# Nanobody replacements at an N-acetylglutamate synthase interface

The target was N-acetylglutamate synthase, possibly a single domain: MLQYDGKTFIPQSNSSNGEVSEGTIFQYRQDGNILTGTYQGGSIVSGVLVGTVKEDGTLHFRYHHVGKDGSMRSGSCHSTPKQLDNGKIQLLERWKWMDGDQSEGESVIVEQ

The starting nanobody, numbered sequentially along the chain, was: EVQLQESGGGLVQAGGSLRLSCAASGRTISNLNSGWFRQAPGKEREFVAEIKGNDGSTYYADSVKGRFTISRDNAKNTVYLQMNSLKPEDTAVYYCAAGYPTWGIYDYWGQGTQVTVSS

Computed backbone of the complex, before any changes:
């Protein structure tokens, strides 16, 4: 059964290259069906997220952060888990900004 | 530190083509995601195209699909944007970006190159 409490995630390209992480690091906590987390690194000074963990392990959350340029951005994300052969979790993220141009996209993060 | 420098911008007639280059220095960018963004006067910067570092897969904004192609030459540490069938609404400053983006936010940016499409 998938649990996210105490897990750290990094961008998939970092994990596949074997290099020291230069991008954003995500630190997740979970209490029941409630997901919280922080993220920082790369262009992000400090970020927080809060949301829910669904029965199938899917994550639905809102995020907010301060960037190195002083900007503040907010968005939403739905993450679909996949358990890798080594037992680690891979998350396919579908994100959307709630401010600015309200762009959307996809990304992948992997448990460290 | 990564430094990115765009080139290849200019004035072109509608229906024409232009190829932008983004030369990187300071480190190899072949394992980073790379992208192109654009900003027209009075508008917010918008996503144009991305090429992933890990598998080379590409993604495009709907407004440029079928007309623009992103590519990379790892030996030259350079990312390209081939722009075909240009329209006046493609007029903007085009920025190159690279890194491990979070929510589409890249770590390294170029200074931009102007593309102007005349009718």
């Amino acid at each position: 059964m998938l649990q996210y409490d105490g897990k750290t995630f990094i961008p998939q390209s970092n994990s596949s290259n074997g290099e020291v992480s230069e991008g954003t690091i995500f630190q997740y906590r979970q209490d029941g069906n409630i997901l919280t987390g922080t993220y920082q690194g790369g262009s992000i000074v400090s970020g927080v997220l809060v949301g829910t963990v669904k029965e199938d392990g899917t994550l639905h959350f809102r995020y907010h952060h301060v960037g190195k340029d002083g900007s503040m951005r907010s968005g939403s994300c739905h993450s679909t888990p996949k358990q890798l052969d080594n037992g680690k979790i891979q998350l396919l993220e579908r994100w959307k900004w709630m401010d600015g141009d309200q762009s959307e996209g996809e990304s992948v993060i992997v448990e460290q | 530190e990564v430094q990115l420098q765009e080139s290849g911008g200019g004035l072109v007639q509608a229906g024409g083509s232009l190829r932008l280059s983004c030369a990187a220095s300071g480190r190899t960018i072949s394992n980073l995601n790379s992208g192109w963004f654009r900003q027209a006067p009075g508008k917010e910067r918008e996503f144009v195209a991305e090429i992933k570092g890990n598998d080379g897969s590409t993604y495009y904004a709907d407004s440029v699909k079928g007309r623009f192609t992103i590519s990379r030459d790892n030996a030259k540490n350079t990312v390209y944007l081939q722009m075909n069938s240009l329209k006046p609404e493609d007029t903007a400053v085009y920025y190159c970006a690279a890194g491990y983006p979070t929510w589409g936010i890249y770590d390294y940016w170029g200074q931009g190159t102007q593309v102007t499409v005349s009718s």

All structures and binding outcomes here were computed, not measured.

## CDR3 and its CDR1 neighbours

The first mutant, R27V with W103A and Y108F, ranked worse than the starting parent and could not be placed reliably on the target. Binder Trp103 had nestled among target aromatics, including Phe26, Tyr63 and Trp95, while binder Arg27 formed salt bridges with target Glu19 and Glu22. Emptying that pocket was a plausible cost, though it was not isolated.

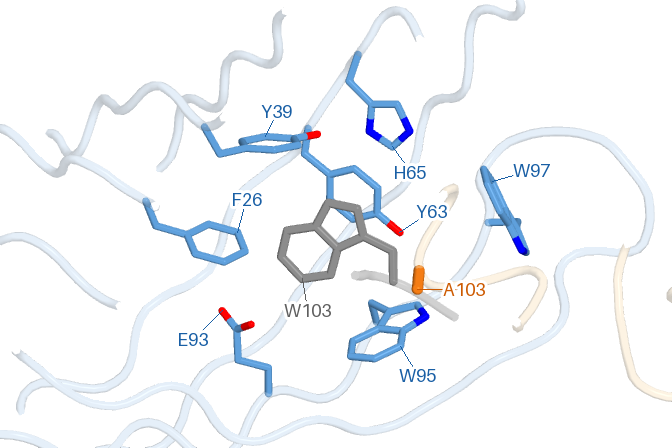
W103A near target Phe26, Tyr63 and Trp95, with the old side chain gray, the new orange and target residues blue. Throughout, dashed lines are the polar contacts of just the one model drawn; some don't hold up in repeat predictions, and the text doesn't count them.

T102L with D107Y was expected to reduce affinity. Binder Thr102 and Asp107 had hydrogen-bonded to target Thr24 and Ser43, respectively. Either bulkier replacement might have disrupted this polar fit, but no dependable pose emerged.

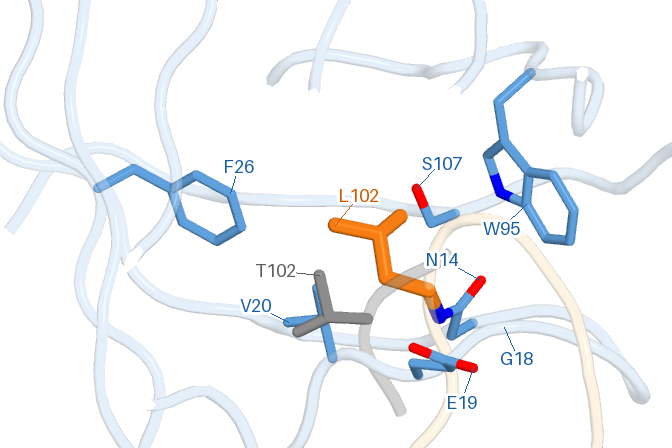
T102L with target Phe26, Trp95 and Ser107.

The predicted effect of N33T, G104L and I105W was negative, and the binding mode became uncertain. Binder Ile105 had rested against target Trp97, and binder Gly104 grazed target Trp95, so the extra bulk may have crowded CDR3.

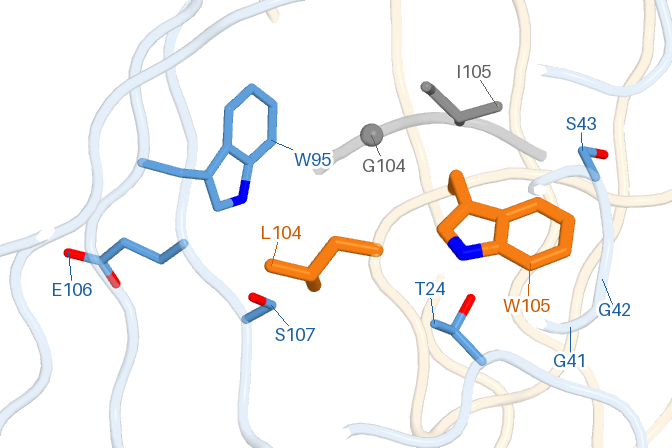
I105W and G104L overlaid on the parent's pose, with target Thr24, Ser43 and Trp95.

T102S alone scored below the parent, without a convincing pose. Serine kept the hydroxyl but lacked the methyl, suggesting that threonine's packing against target Thr24 and Ile44 mattered in this arrangement.

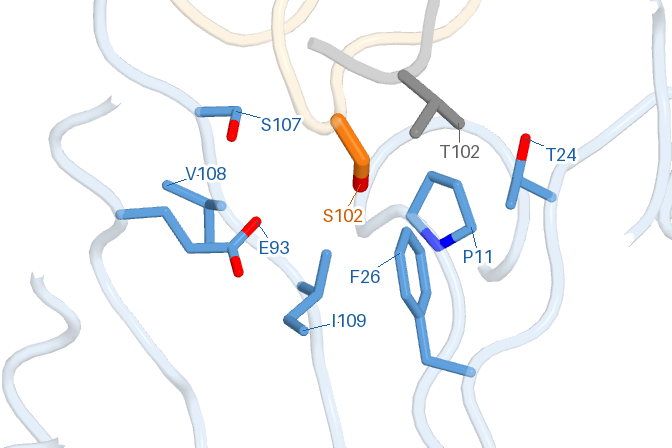
T102S with target Pro11, Thr24 and Phe26.

Pairing T102S with Y108Q also ranked worse and left the placement unresolved. Binder Tyr108 had only brushed target Glu22, and the serine was already known to be unfavorable by itself.

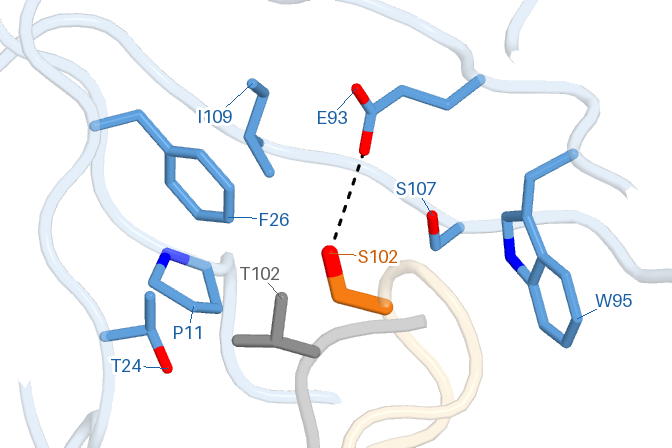
T102S in the double mutant, with target Thr24, Phe26 and Trp95.

Y100F was predicted to destabilize the complex. Binder Tyr100 had lain against a largely polar target patch of Pro11, Ser13, Asn14, Glu22 and Gly23. A ring without its hydroxyl may have suited that surface poorly, although no reliable pose confirmed this.

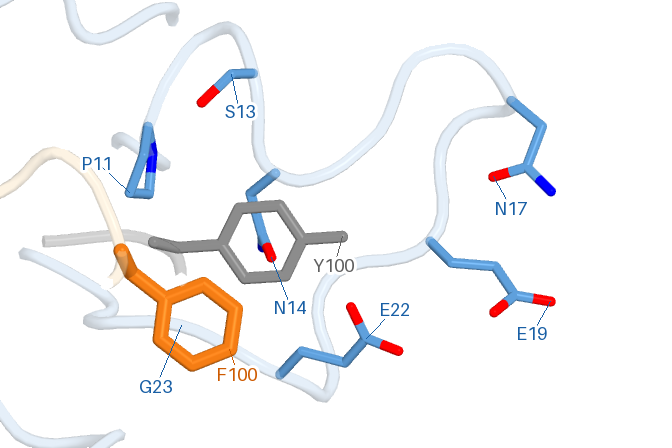
Y100F with target Pro11, Ser13 and Glu22.

D107K ranked below the parent, with uncertain geometry. Binder Asp107 had hydrogen-bonded to both the backbone and side chain of target Ser43. Lysine, longer and unable to accept hydrogen bonds when charged, probably could not stand in.

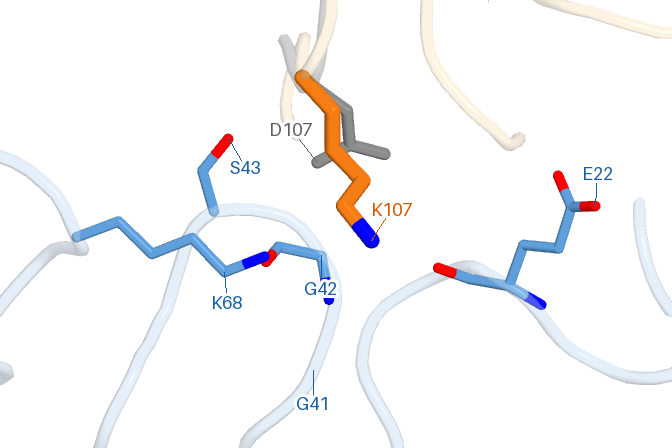
D107K overlaid on the parent's pose, with target Gly42, Ser43 and Lys68.

Together, R27I, Y100F and G104S had a negative predicted effect and gave no trustworthy pose. The mutant repeated the unfavorable phenylalanine and removed the CDR1 charge facing target Glu19 and Glu22, so the serine's role remained unknown.

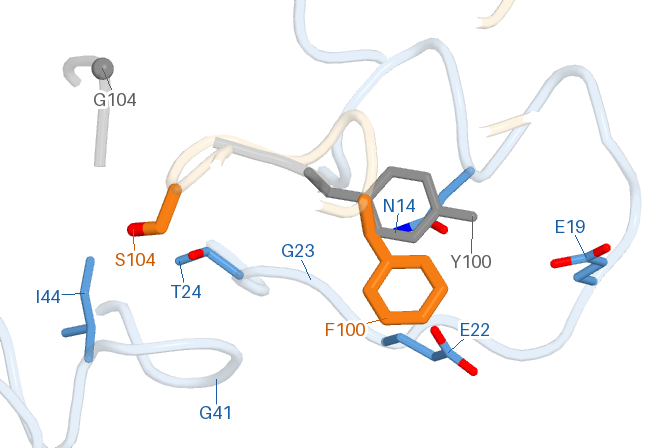
Y100F and G104S overlaid on the parent's pose, with target Glu22, Thr24 and Ile44.

The mutant carrying N33M, Y106V and D107P was expected to lose affinity. Binder Tyr106, through its backbone, and Asp107 had both bonded to target Ser43. Proline removed the carboxylate and may have distorted this stretch, but the model was too uncertain to tell.

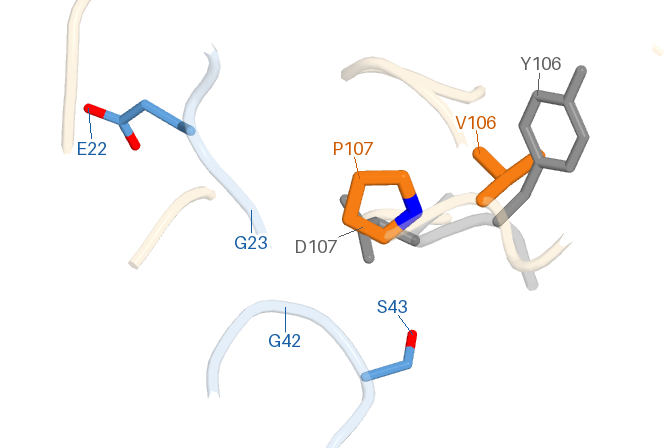
D107P and Y106V with target Gly42 and Ser43.

N31Q, in CDR1, scored below the parent and lacked a well-defined pose. Binder Asn31 had made only glancing contact with target Ser13 and Asn17, which did little to explain the result.

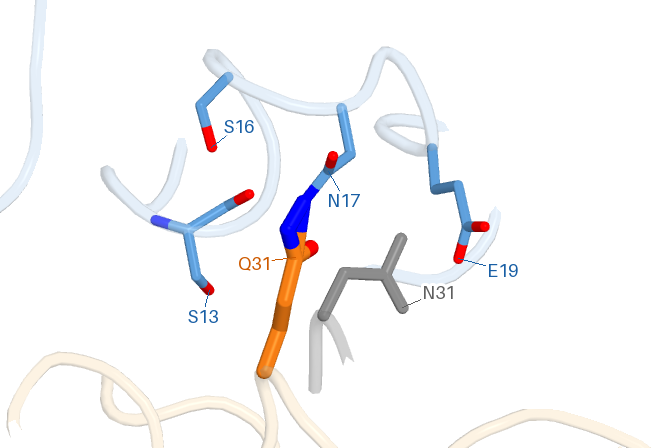
N31Q with target Ser13, Ser16 and Asn17.

## The aromatic pocket and the polar patch

W103M was predicted to reduce affinity, and its placement was unreliable. Binder Trp103 had filled a target pocket that was mostly aromatic but also contained Glu93. Methionine offered neither a broad, flat face nor a side-chain hydrogen-bond donor, suggesting that hydrophobicity alone was insufficient.

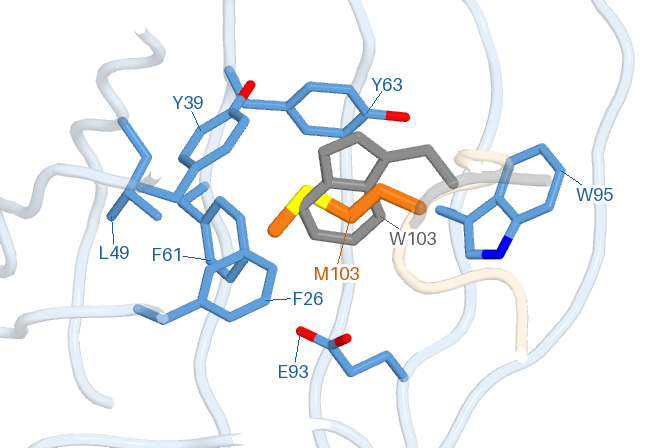
W103M with target Phe26, Tyr63, Glu93 and Trp95.

Y100H ranked better and became the parent. Histidine preserved tyrosine's packing and added hydrogen bonds to target Ser13 and Glu22. Taken with Y100F, this suggested that the patch preferred a polar ring. The gain came although binder Glu44 approached the like-charged target Asp101, and binder Trp103 lost its packing against target Trp97.

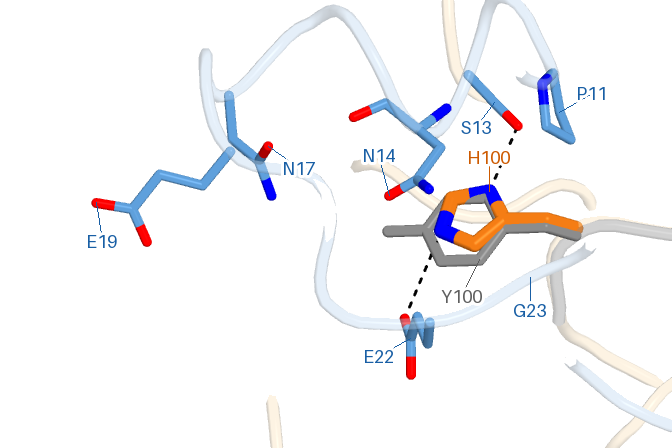
Y100H with target Ser13, Asn14 and Glu22.

Y59R, P101G and W103R together were expected to enhance affinity, and all were carried forward. Binder Arg103 retained much of the aromatic packing while forming a salt bridge with target Glu93 and a hydrogen bond to target Tyr28. In CDR2, Arg59 bonded to the backbone of target Glu104, whereas tyrosine had made no lasting contact. Binder Gly101 only skimmed the surface.

The pose also shifted. Binder framework residues Glu46 and Phe47 engaged target Asp101, the like-charge approach disappeared, and binder His100 lost its bond to target Ser13. No single replacement could be credited.

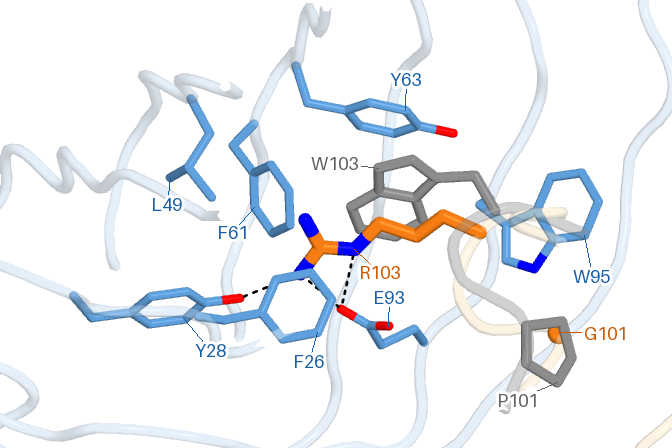
W103R and P101G with target Phe26, Tyr28, Glu93 and Trp95.

T102A had a positive predicted effect and was kept. In the shifted pose, binder Thr102 had contacted target Phe26 and Ser107, whereas alanine lay against target Pro11 and Phe26. A small nonpolar group plausibly suited these neighbours, which differed from those present when serine was tried.

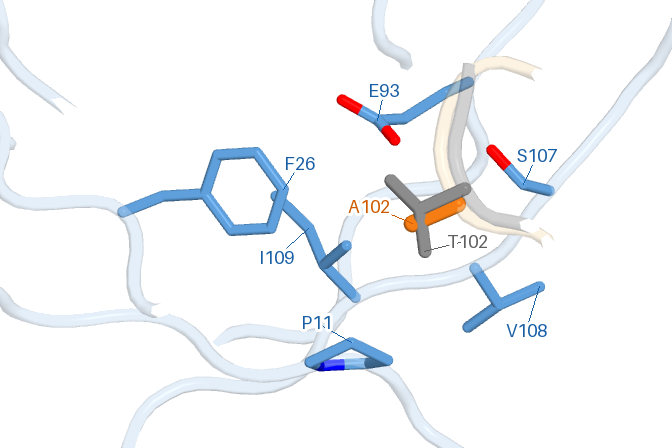
T102A with target Pro11, Phe26 and Ser107.

R103Y ranked about level with the parent, so arginine stayed. Tyrosine gave up the salt bridge and packing against target Trp95, but kept the bond to target Tyr28 and reached target Tyr39 and Leu49. The pocket apparently accepted either large side chain with a polar tip.

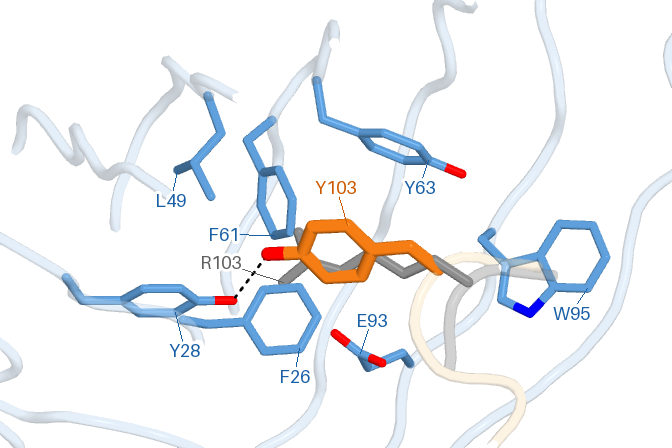
R103Y with target Tyr28, Leu49 and Glu93.

## CDR1, CDR2 and the pocket rim

L32Y with N33D was predicted to stabilize the complex, and both entered the parent. Neither CDR1 position held a steady target contact before or after, so any benefit was presumably indirect. Elsewhere, binder His100, Ile105 and Asp107 gained packing against target Glu22, Trp97 and Gly42, respectively, while binder Ile105 left target His65 and binder Tyr106 lost its backbone bond to target Ser43.

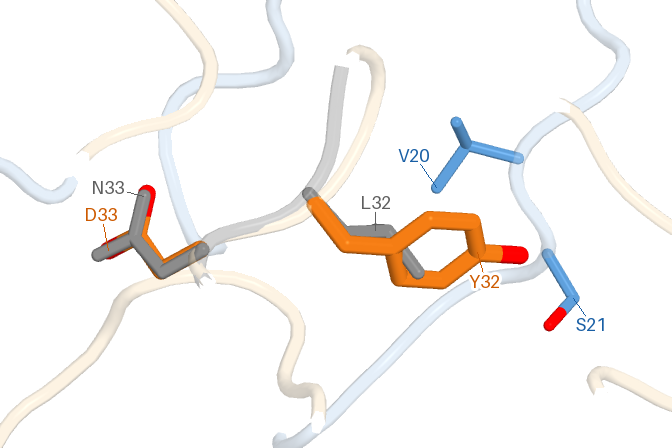
L32Y and N33D with target Val20 and Ser21.

R27Y, R59K and A102Q together scored far below the parent and were dropped. Binder Tyr27 met target Val20, and binder Lys59 kept the bond to target Glu104 but traded target Trp95 for Gly105. Binder Gln102 still touched target Pro11 and Phe26, perhaps forcing a larger, polar group into a nonpolar spot. These modest contact changes did not clearly explain so large a fall.

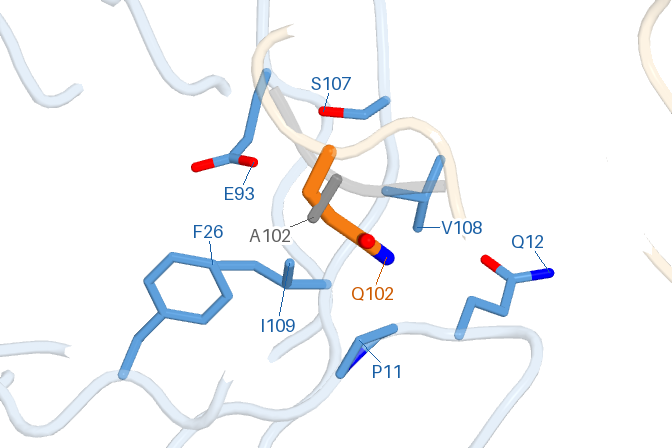
A102Q with target Pro11, Phe26 and Ser107.

## The whole interface

The best design carried L32Y, N33D, Y59R, Y100H, P101G, T102A and W103R. It ranked far better than the start and had a confidently modelled interface.

Its sequence was: EVQLQESGGGLVQAGGSLRLSCAASGRTISNYDSGWFRQAPGKEREFVAEIKGNDGSTRYADSVKGRFTISRDNAKNTVYLQMNSLKPEDTAVYYCAAGHGARGIYDYWGQGTQVTVSS

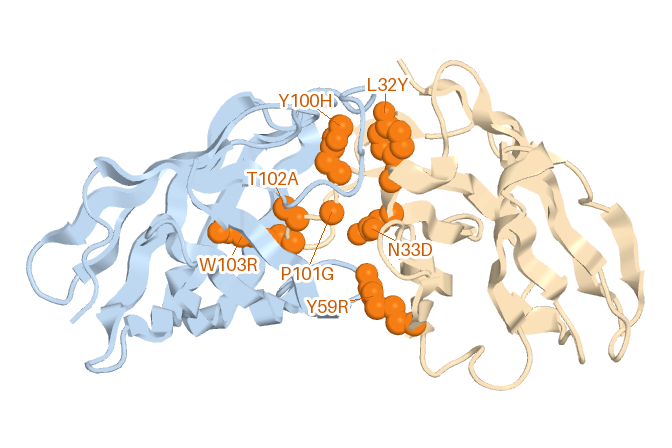
The final complex, with the target pale blue, the binder pale orange and side chains differing from the start as orange spheres.

The predictions favored an interface carried by CDR3. Binder position 103 suited a large side chain able to pack against aromatics and hydrogen-bond, with arginine and tyrosine about equal. Position 100 favored the polar ring of histidine, and position 102, in the final pose, a small alanine. Binder Ile105 supplied hydrophobic contact with target Ile44 and Trp97, while binder Asp107 provided a short acceptor for target Ser43.

Support came from binder Lys52 and Arg59, long donors reaching the backbone of target Glu106 and Glu104, and from framework Glu46 and Phe47 beside target Asp101. In the starting design, the predictions disfavored methionine at binder position 103, phenylalanine at 100, serine at 102, lysine at 107 and glutamine at 31. Bulky residues at 102 also looked worth avoiding, though they were tried only alongside other replacements.